Reading an antibody interface with an acyl carrier protein

How does an antibody grip a small, acidic surface where carboxylates lie beside greasy side chains? Charged groups need partners to make up for the water they lose, while hydrophobic patches need close-fitting cover. The target posing this problem is an acyl carrier protein from Allokutzneria, and the site spans helices and adjoining loops.

Target sequence: MADTQSVTDGVLDILEDVLEIPRADLEAHPTLRDHENWDSMGALEILSQVESRFGVQLDLREFNAAKTVDELSAAVSAGID

Starting antibody Fv: VH: DVQLQESGPSLVKPSQTLSLTCSVTGDSSTSGRWSWIRKFPGNRLEYMGYVKRTGKKNYNPSLKSRISITRDTSKNQYYLDLNSVTTEDTATYYCANNYEGYWGQGTLVTVSA VL: DIVLTQSPATLSVTPGNSVSLSCRASQSVRVFLHWYQQKSHESPRLLIKATSQPVSGIPSRFSGSGSGTDFTLSINSVETEDFGMYFCQQFQPNQYTFGGGTKLEIK

The prefixes H: and L: mark the antibody's heavy and light chains, and residues without a prefix belong to the target. Numbering runs sequentially along each chain. All structures and binding changes here are computed, not measured in the lab. Each round alters the current lead, which at first is the starting design.

Round 1. Q: What does swapping L:Gln53 to Met in CDR-L2 do? A: The variant is expected to bind about as well as the start, which stays the lead. Glutamine only grazes Leu44 and Leu60, whereas methionine rests against Leu44. That hydrophobic pairing brings no net gain, and H:Arg33 stops packing against Glu45.

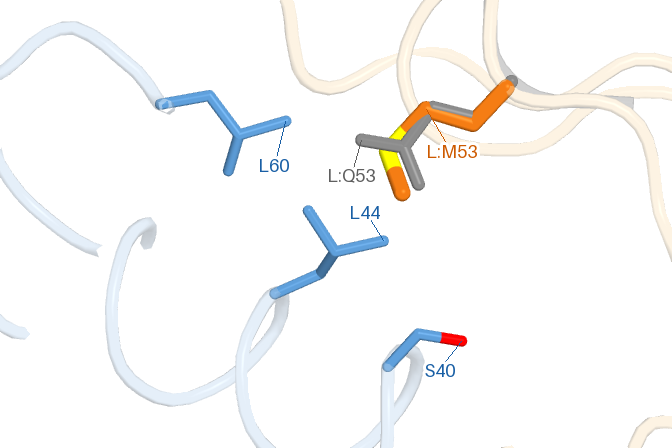
L:Gln53 to Met near Ser40, Leu44 and Leu60, with the old side chain gray, the new one orange and target residues blue. Here and below, any dashes link polar atoms that lie close in one sampled model; the text follows the consensus of the predictions, so the two can differ.

Round 2. Q: How does L:Pro93 to Ala in CDR-L3 fare? A: Predicted binding is essentially unchanged, and proline stays. Its ring lies against Ser48, Gln49 and Ser52, while alanine just brushes Ser48. The ring's contacts therefore seem to contribute little.

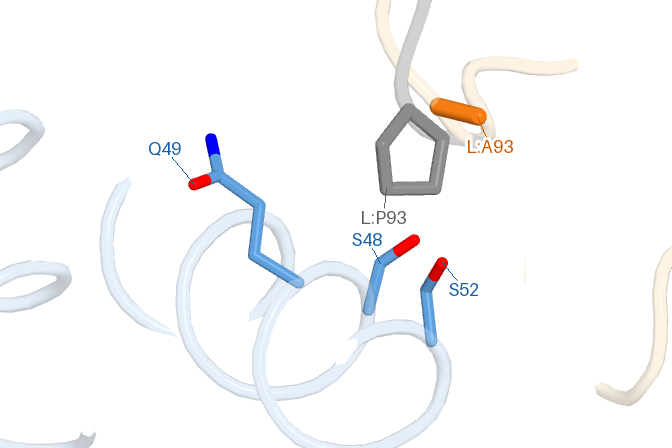
L:Pro93 to Ala beside Ser48, Gln49 and Ser52.

Round 3. Q: What follows from L:Phe91 to Glu in CDR-L3? A: This is expected to be a weaker binder and is dropped. The backbone hydrogen bond to Ser48 survives, but the ring's packing on Leu44 and Ser48 goes. H:Arg33 and H:Tyr99 also lose packing on Glu45, and L:His34 on Met41. A carboxylate is probably poor cover for a leucine, especially near acidic Glu45.

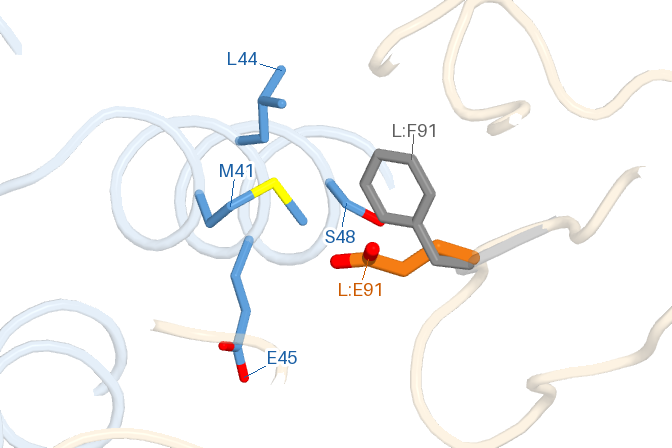
L:Phe91 to Glu with Met41, Leu44, Glu45 and Ser48.

Round 4. Q: What happens with H:Tyr99 to His in CDR-H3? A: The variant is expected to be a stronger binder and becomes the current lead. Tyrosine lies against Val18 and Glu45, whereas histidine settles against Asn37 and Met41. The smaller polar ring may fit this mixed surface better, even though H:Arg33 loses its packing on Glu45.

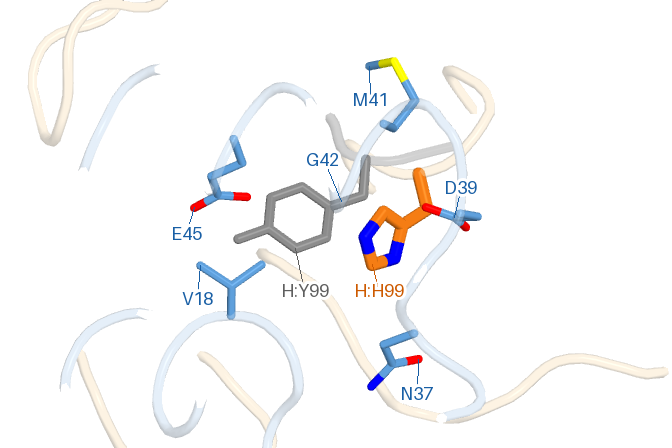
H:Tyr99 to His among Val18, Asn37, Met41 and Glu45.

Round 5. Q: What is the effect of L:Pro93 to Gly? A: Binding is expected to stay level, so the lead stands. Glycine gives up the packing on Ser48, Gln49 and Ser52 and makes a backbone hydrogen bond to Ser48. As with alanine, the proline ring appears dispensable.

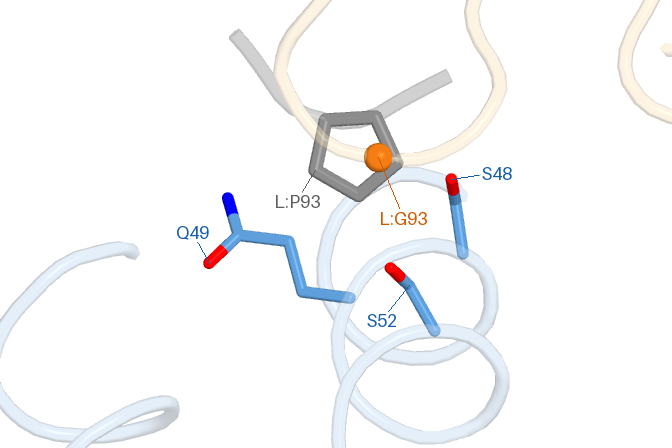
L:Pro93 to Gly beside Ser48, Gln49 and Ser52.

Round 6. Q: How does H:Gly32 to Glu in CDR-H1 turn out? A: A weaker binder is expected, and glycine stays. Its backbone hydrogen bond to Glu20 gives way to a glancing contact. H:Arg53 also loses its salt bridge to Glu20, and H:His99 its packing on Asn37. Added bulk and repulsion between carboxylates are both plausible causes.

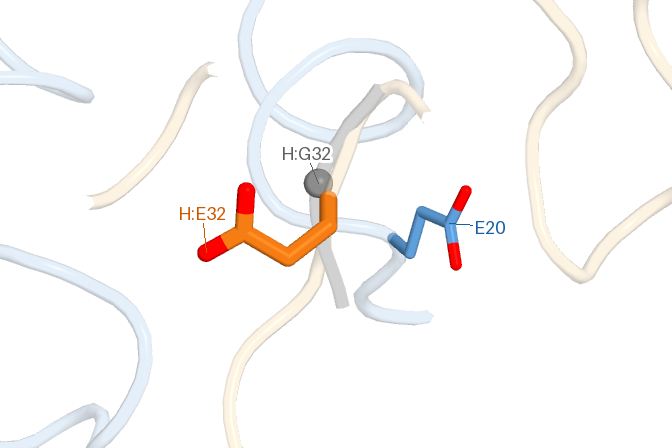
H:Gly32 to Glu next to Glu20.

Round 7. Q: What comes of L:Phe32 to Leu in CDR-L1? A: The result is expected to be a much weaker binder and is discarded. Phenylalanine covers Leu47, Ser48 and Glu51, but leucine reaches only Ser48, and H:His99 comes away from Asn37. Hydrophobicity alone seems insufficient here, where a broad, flat ring can span several helix residues.

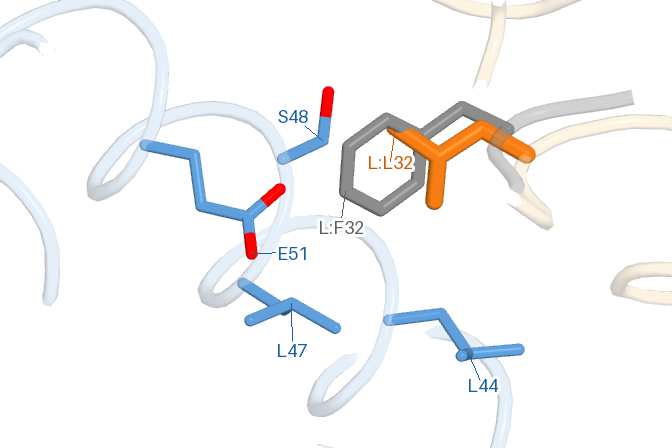
L:Phe32 to Leu facing Leu44, Leu47, Ser48 and Glu51.

Round 8. Q: What does L:Arg30 to Lys in CDR-L1 do? A: It is expected to give a weaker binder, so arginine remains. Both form a salt bridge with Glu51, but lysine trades packing on Gln57 for a hydrogen bond to the Val56 backbone. H:His99 again loses Asn37. With charge preserved, arginine's reach and flat guanidinium group may be what matter.

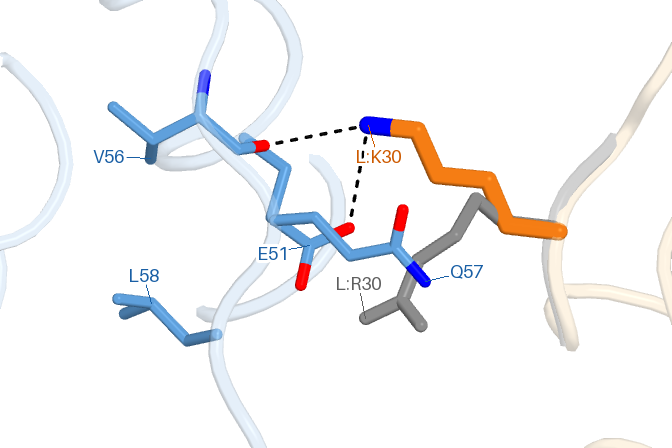
L:Arg30 to Lys near Glu51, Val56, Gln57 and Leu58.

Round 9. Q: How does the framework swap L:Lys49 to Leu fare? A: It is expected to be neither a stronger nor a weaker binder, and is not kept. Leucine loses lysine's hydrogen bond to Ser40 but still packs against Met41 and Leu44. Lysine's hydrocarbon stem probably does the useful work.

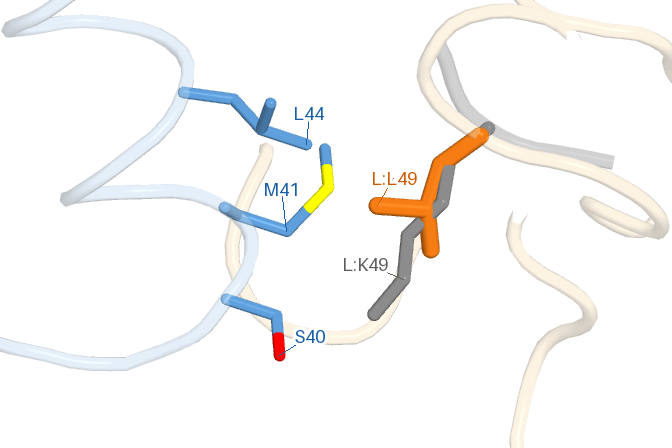
L:Lys49 to Leu with Ser40, Met41 and Leu44.

Round 10. Q: What follows from H:Ser29 to Lys in CDR-H1? A: A stronger binder is expected, and this becomes the current lead. Serine hardly reaches Glu36, while lysine lies against it, and H:Ser31 gains packing on Asn37. A long, positive side chain plausibly suits this acidic loop, although no salt bridge appears.

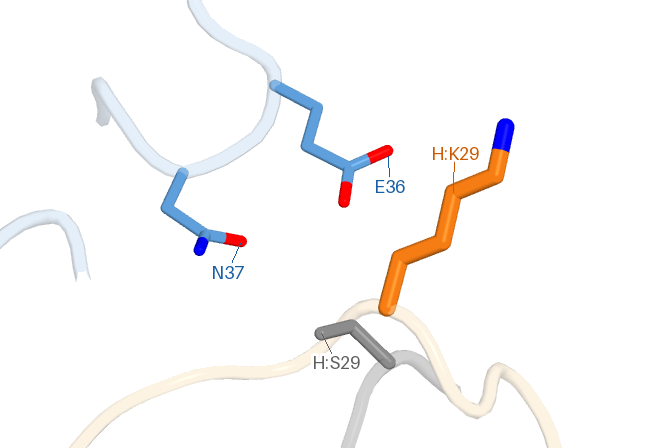
H:Ser29 to Lys beside Glu36 and Asn37.

Round 11. Q: What about H:Ser31 to Val in CDR-H1? A: Little change in binding is predicted, and serine stays. Both side chains pack against Glu20 and Asn37, suggesting that the hydroxyl is not essential. H:Lys52 gains a salt bridge to Glu20 without evident benefit.

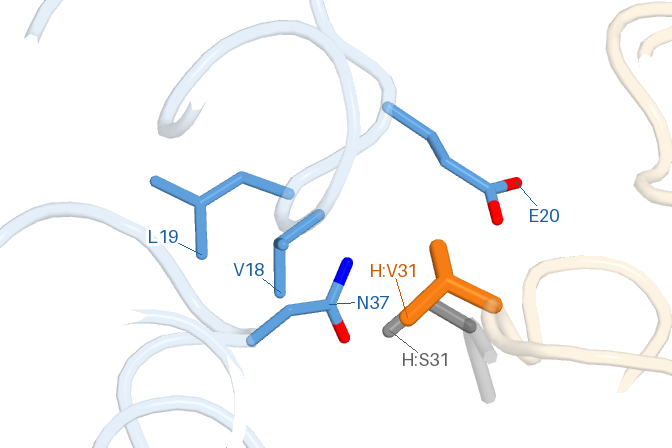
H:Ser31 to Val near Val18, Leu19, Glu20 and Asn37.

Round 12. Q: What happens when L:Phe91 to Gln is combined with L:Pro93 to Gln? A: The pair is expected to make a weaker binder and is dropped. L:Gln91 keeps the backbone bond to Ser48 and adds a hydrogen bond to Glu45, but gives up packing on Leu44 and Ser48. L:Gln93 finds no lasting contact. Earlier rounds make the missing phenyl ring the likelier cause, though neither swap is tested alone.

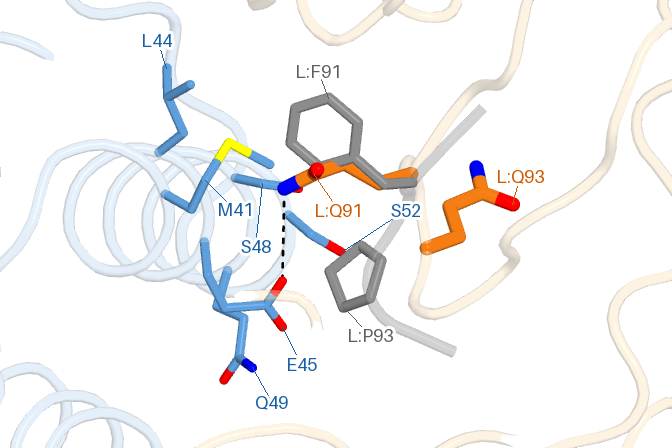
L:Phe91 to Gln and L:Pro93 to Gln with Leu44, Glu45, Ser48, Gln49 and Ser52.

Round 13. Q: How does L:Arg30 to Pro fare together with L:Tyr96 to His in CDR-L3? A: A far weaker binder is expected, and the lead is retained. In the lead, arginine pairs with Glu51, packs on Gln57 and hydrogen-bonds to the Leu58 backbone, while tyrosine skims Glu45. The variant cannot be placed reliably on the target, so its contacts are unknown. Proline cannot supply arginine's charge or hydrogen bonds, but either swap could contribute.

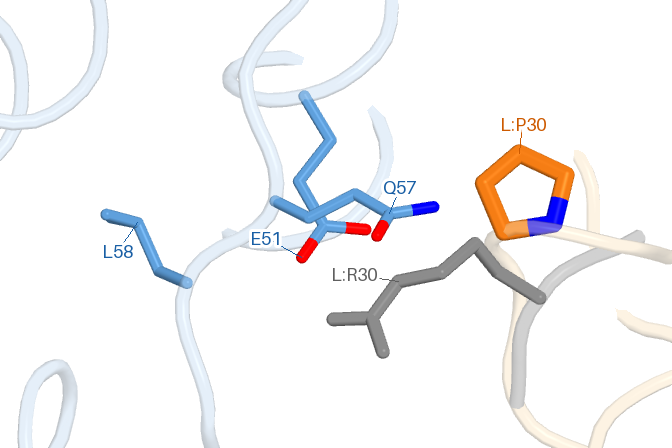
L:Arg30 to Pro with Glu51, Gln57 and Leu58.

Round 14. Q: What is the effect of H:Arg53 to Leu in CDR-H2? A: The variant is expected to bind much like the lead and is not adopted. The salt bridge to Glu20 is replaced by a hydrogen bond from the antibody backbone. This particular charge pair therefore seems expendable.

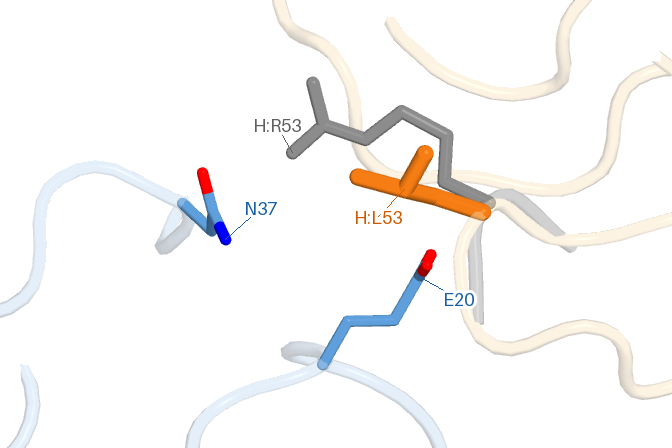
H:Arg53 to Leu near Glu20 and Asn37.

Round 15. Q: What does H:Lys52 to Arg in CDR-H2 do? A: Expected binding holds steady, and lysine stays. Lysine forms a salt bridge and a hydrogen bond with Asp17, the latter to its backbone, and packs on Glu20. Arginine packs on both and forms salt bridges with Asp17, Glu20 and Glu45. The contacts do not explain why these extra pairings bring no gain.

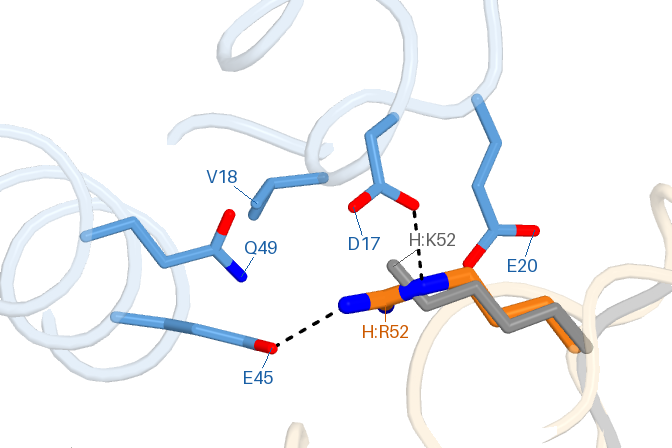
H:Lys52 to Arg among Asp17, Glu20 and Glu45.

Round 16. Q: How does H:Glu100 to Ala in CDR-H3 turn out? A: No real change in binding is expected, so the lead stands. Glutamate only brushes Ser40 and Met41, and alanine makes no persistent contact. Removing an acid apparently achieves little at so peripheral a position.

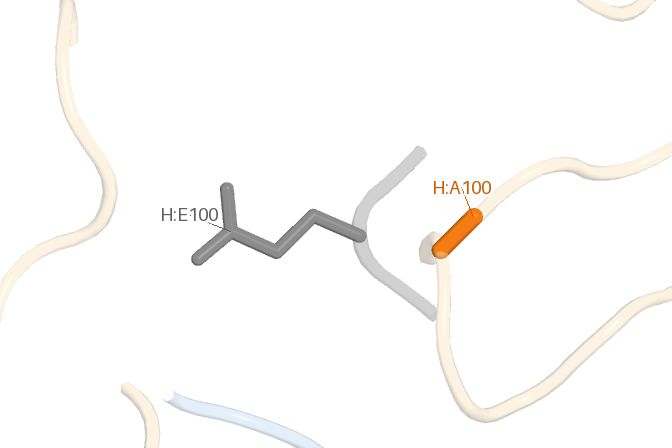
H:Glu100 to Ala, with the old binder laid onto the new pose and no target residue close enough to draw.

Round 17. Q: What comes of H:Gly101 to Gln in CDR-H3 plus L:Gln92 to Phe in CDR-L3? A: This is expected to be a stronger binder, and both swaps enter the current lead. H:Gln101 packs on Met41, where glycine has no stable contact. L:Phe92 covers Ser48, Glu51 and Ser52, where glutamine merely grazes Ser48. Among other shifts, H:Asn98 takes over hydrogen bonding to Asp39 from H:His99, which gains packing on Glu45. Wider coverage probably helps, but the credit cannot be divided.

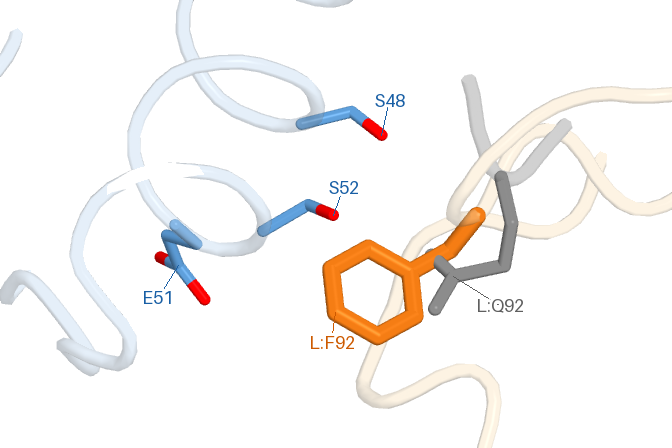
L:Gln92 to Phe against Ser48, Glu51 and Ser52.

Round 18. Q: What follows from H:Lys29 to Ile together with L:Phe92 to Arg? A: The variant is expected to be a much weaker binder and is set aside. Isoleucine loses the contact with Glu36, and arginine only skims Ser48 and Ser52, forming no salt bridge with Glu51. Despite a few gains elsewhere, H:Ser31 loses packing on Asn37, H:Lys56 loses packing on Asp17, and H:Asn98 loses its bond to Asp39. Either swap, or both, may be responsible.

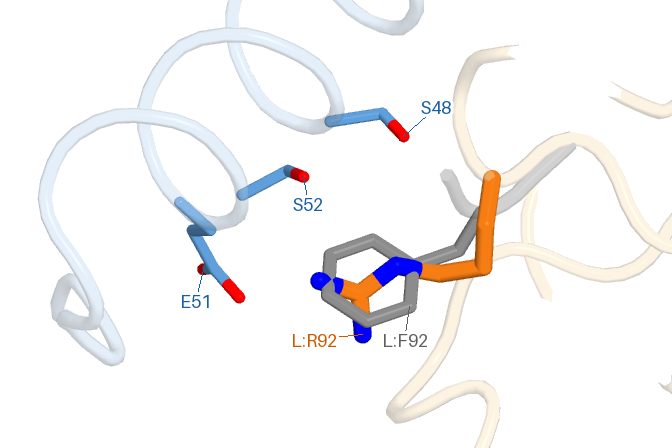
L:Phe92 to Arg beside Ser48, Glu51 and Ser52.

The best design is the lead from round 17, carrying H:Ser29 to Lys, H:Tyr99 to His, H:Gly101 to Gln and L:Gln92 to Phe. Its modelled interface is confident, and it is expected to be a far stronger binder than the start.

Final sequence: VH: DVQLQESGPSLVKPSQTLSLTCSVTGDSKTSGRWSWIRKFPGNRLEYMGYVKRTGKKNYNPSLKSRISITRDTSKNQYYLDLNSVTTEDTATYYCANNHEQYWGQGTLVTVSA VL: DIVLTQSPATLSVTPGNSVSLSCRASQSVRVFLHWYQQKSHESPRLLIKATSQPVSGIPSRFSGSGSGTDFTLSINSVETEDFGMYFCQQFFPNQYTFGGGTKLEIK

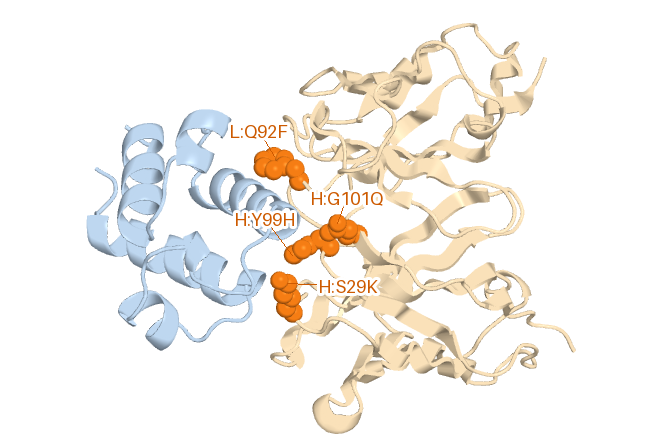
The whole final complex, with the target pale blue, the binder pale orange and side chains that differ from the start as orange spheres.

What does this target want? The predictions favor broad cover over the helix running from Met41 to Ser52: aromatic rings at L:32 and L:91, histidine at H:99, and a side chain with a hydrocarbon stretch at L:49. Phenylalanine at L:92 and glutamine at H:101 extend that cover, though they are supported only as a pair.

Around the acidic residues, the predictions favor arginine at L:30 for Glu51, lysine at H:29 for Glu36, and keeping glycine at H:32 beside Glu20. The best design also pairs H:Arg33 with Glu45, and H:Lys52 and H:Lys56 with Asp17, though removing these charges is untested. Positions H:31, H:53, H:100, L:53 and L:93 tolerate the single swaps tried.

The predictions argue against placing glutamate at L:91 or H:32, shrinking the ring at L:32, or treating lysine as interchangeable with arginine at L:30. Even on this acidic target, an extra salt bridge need not improve predicted binding.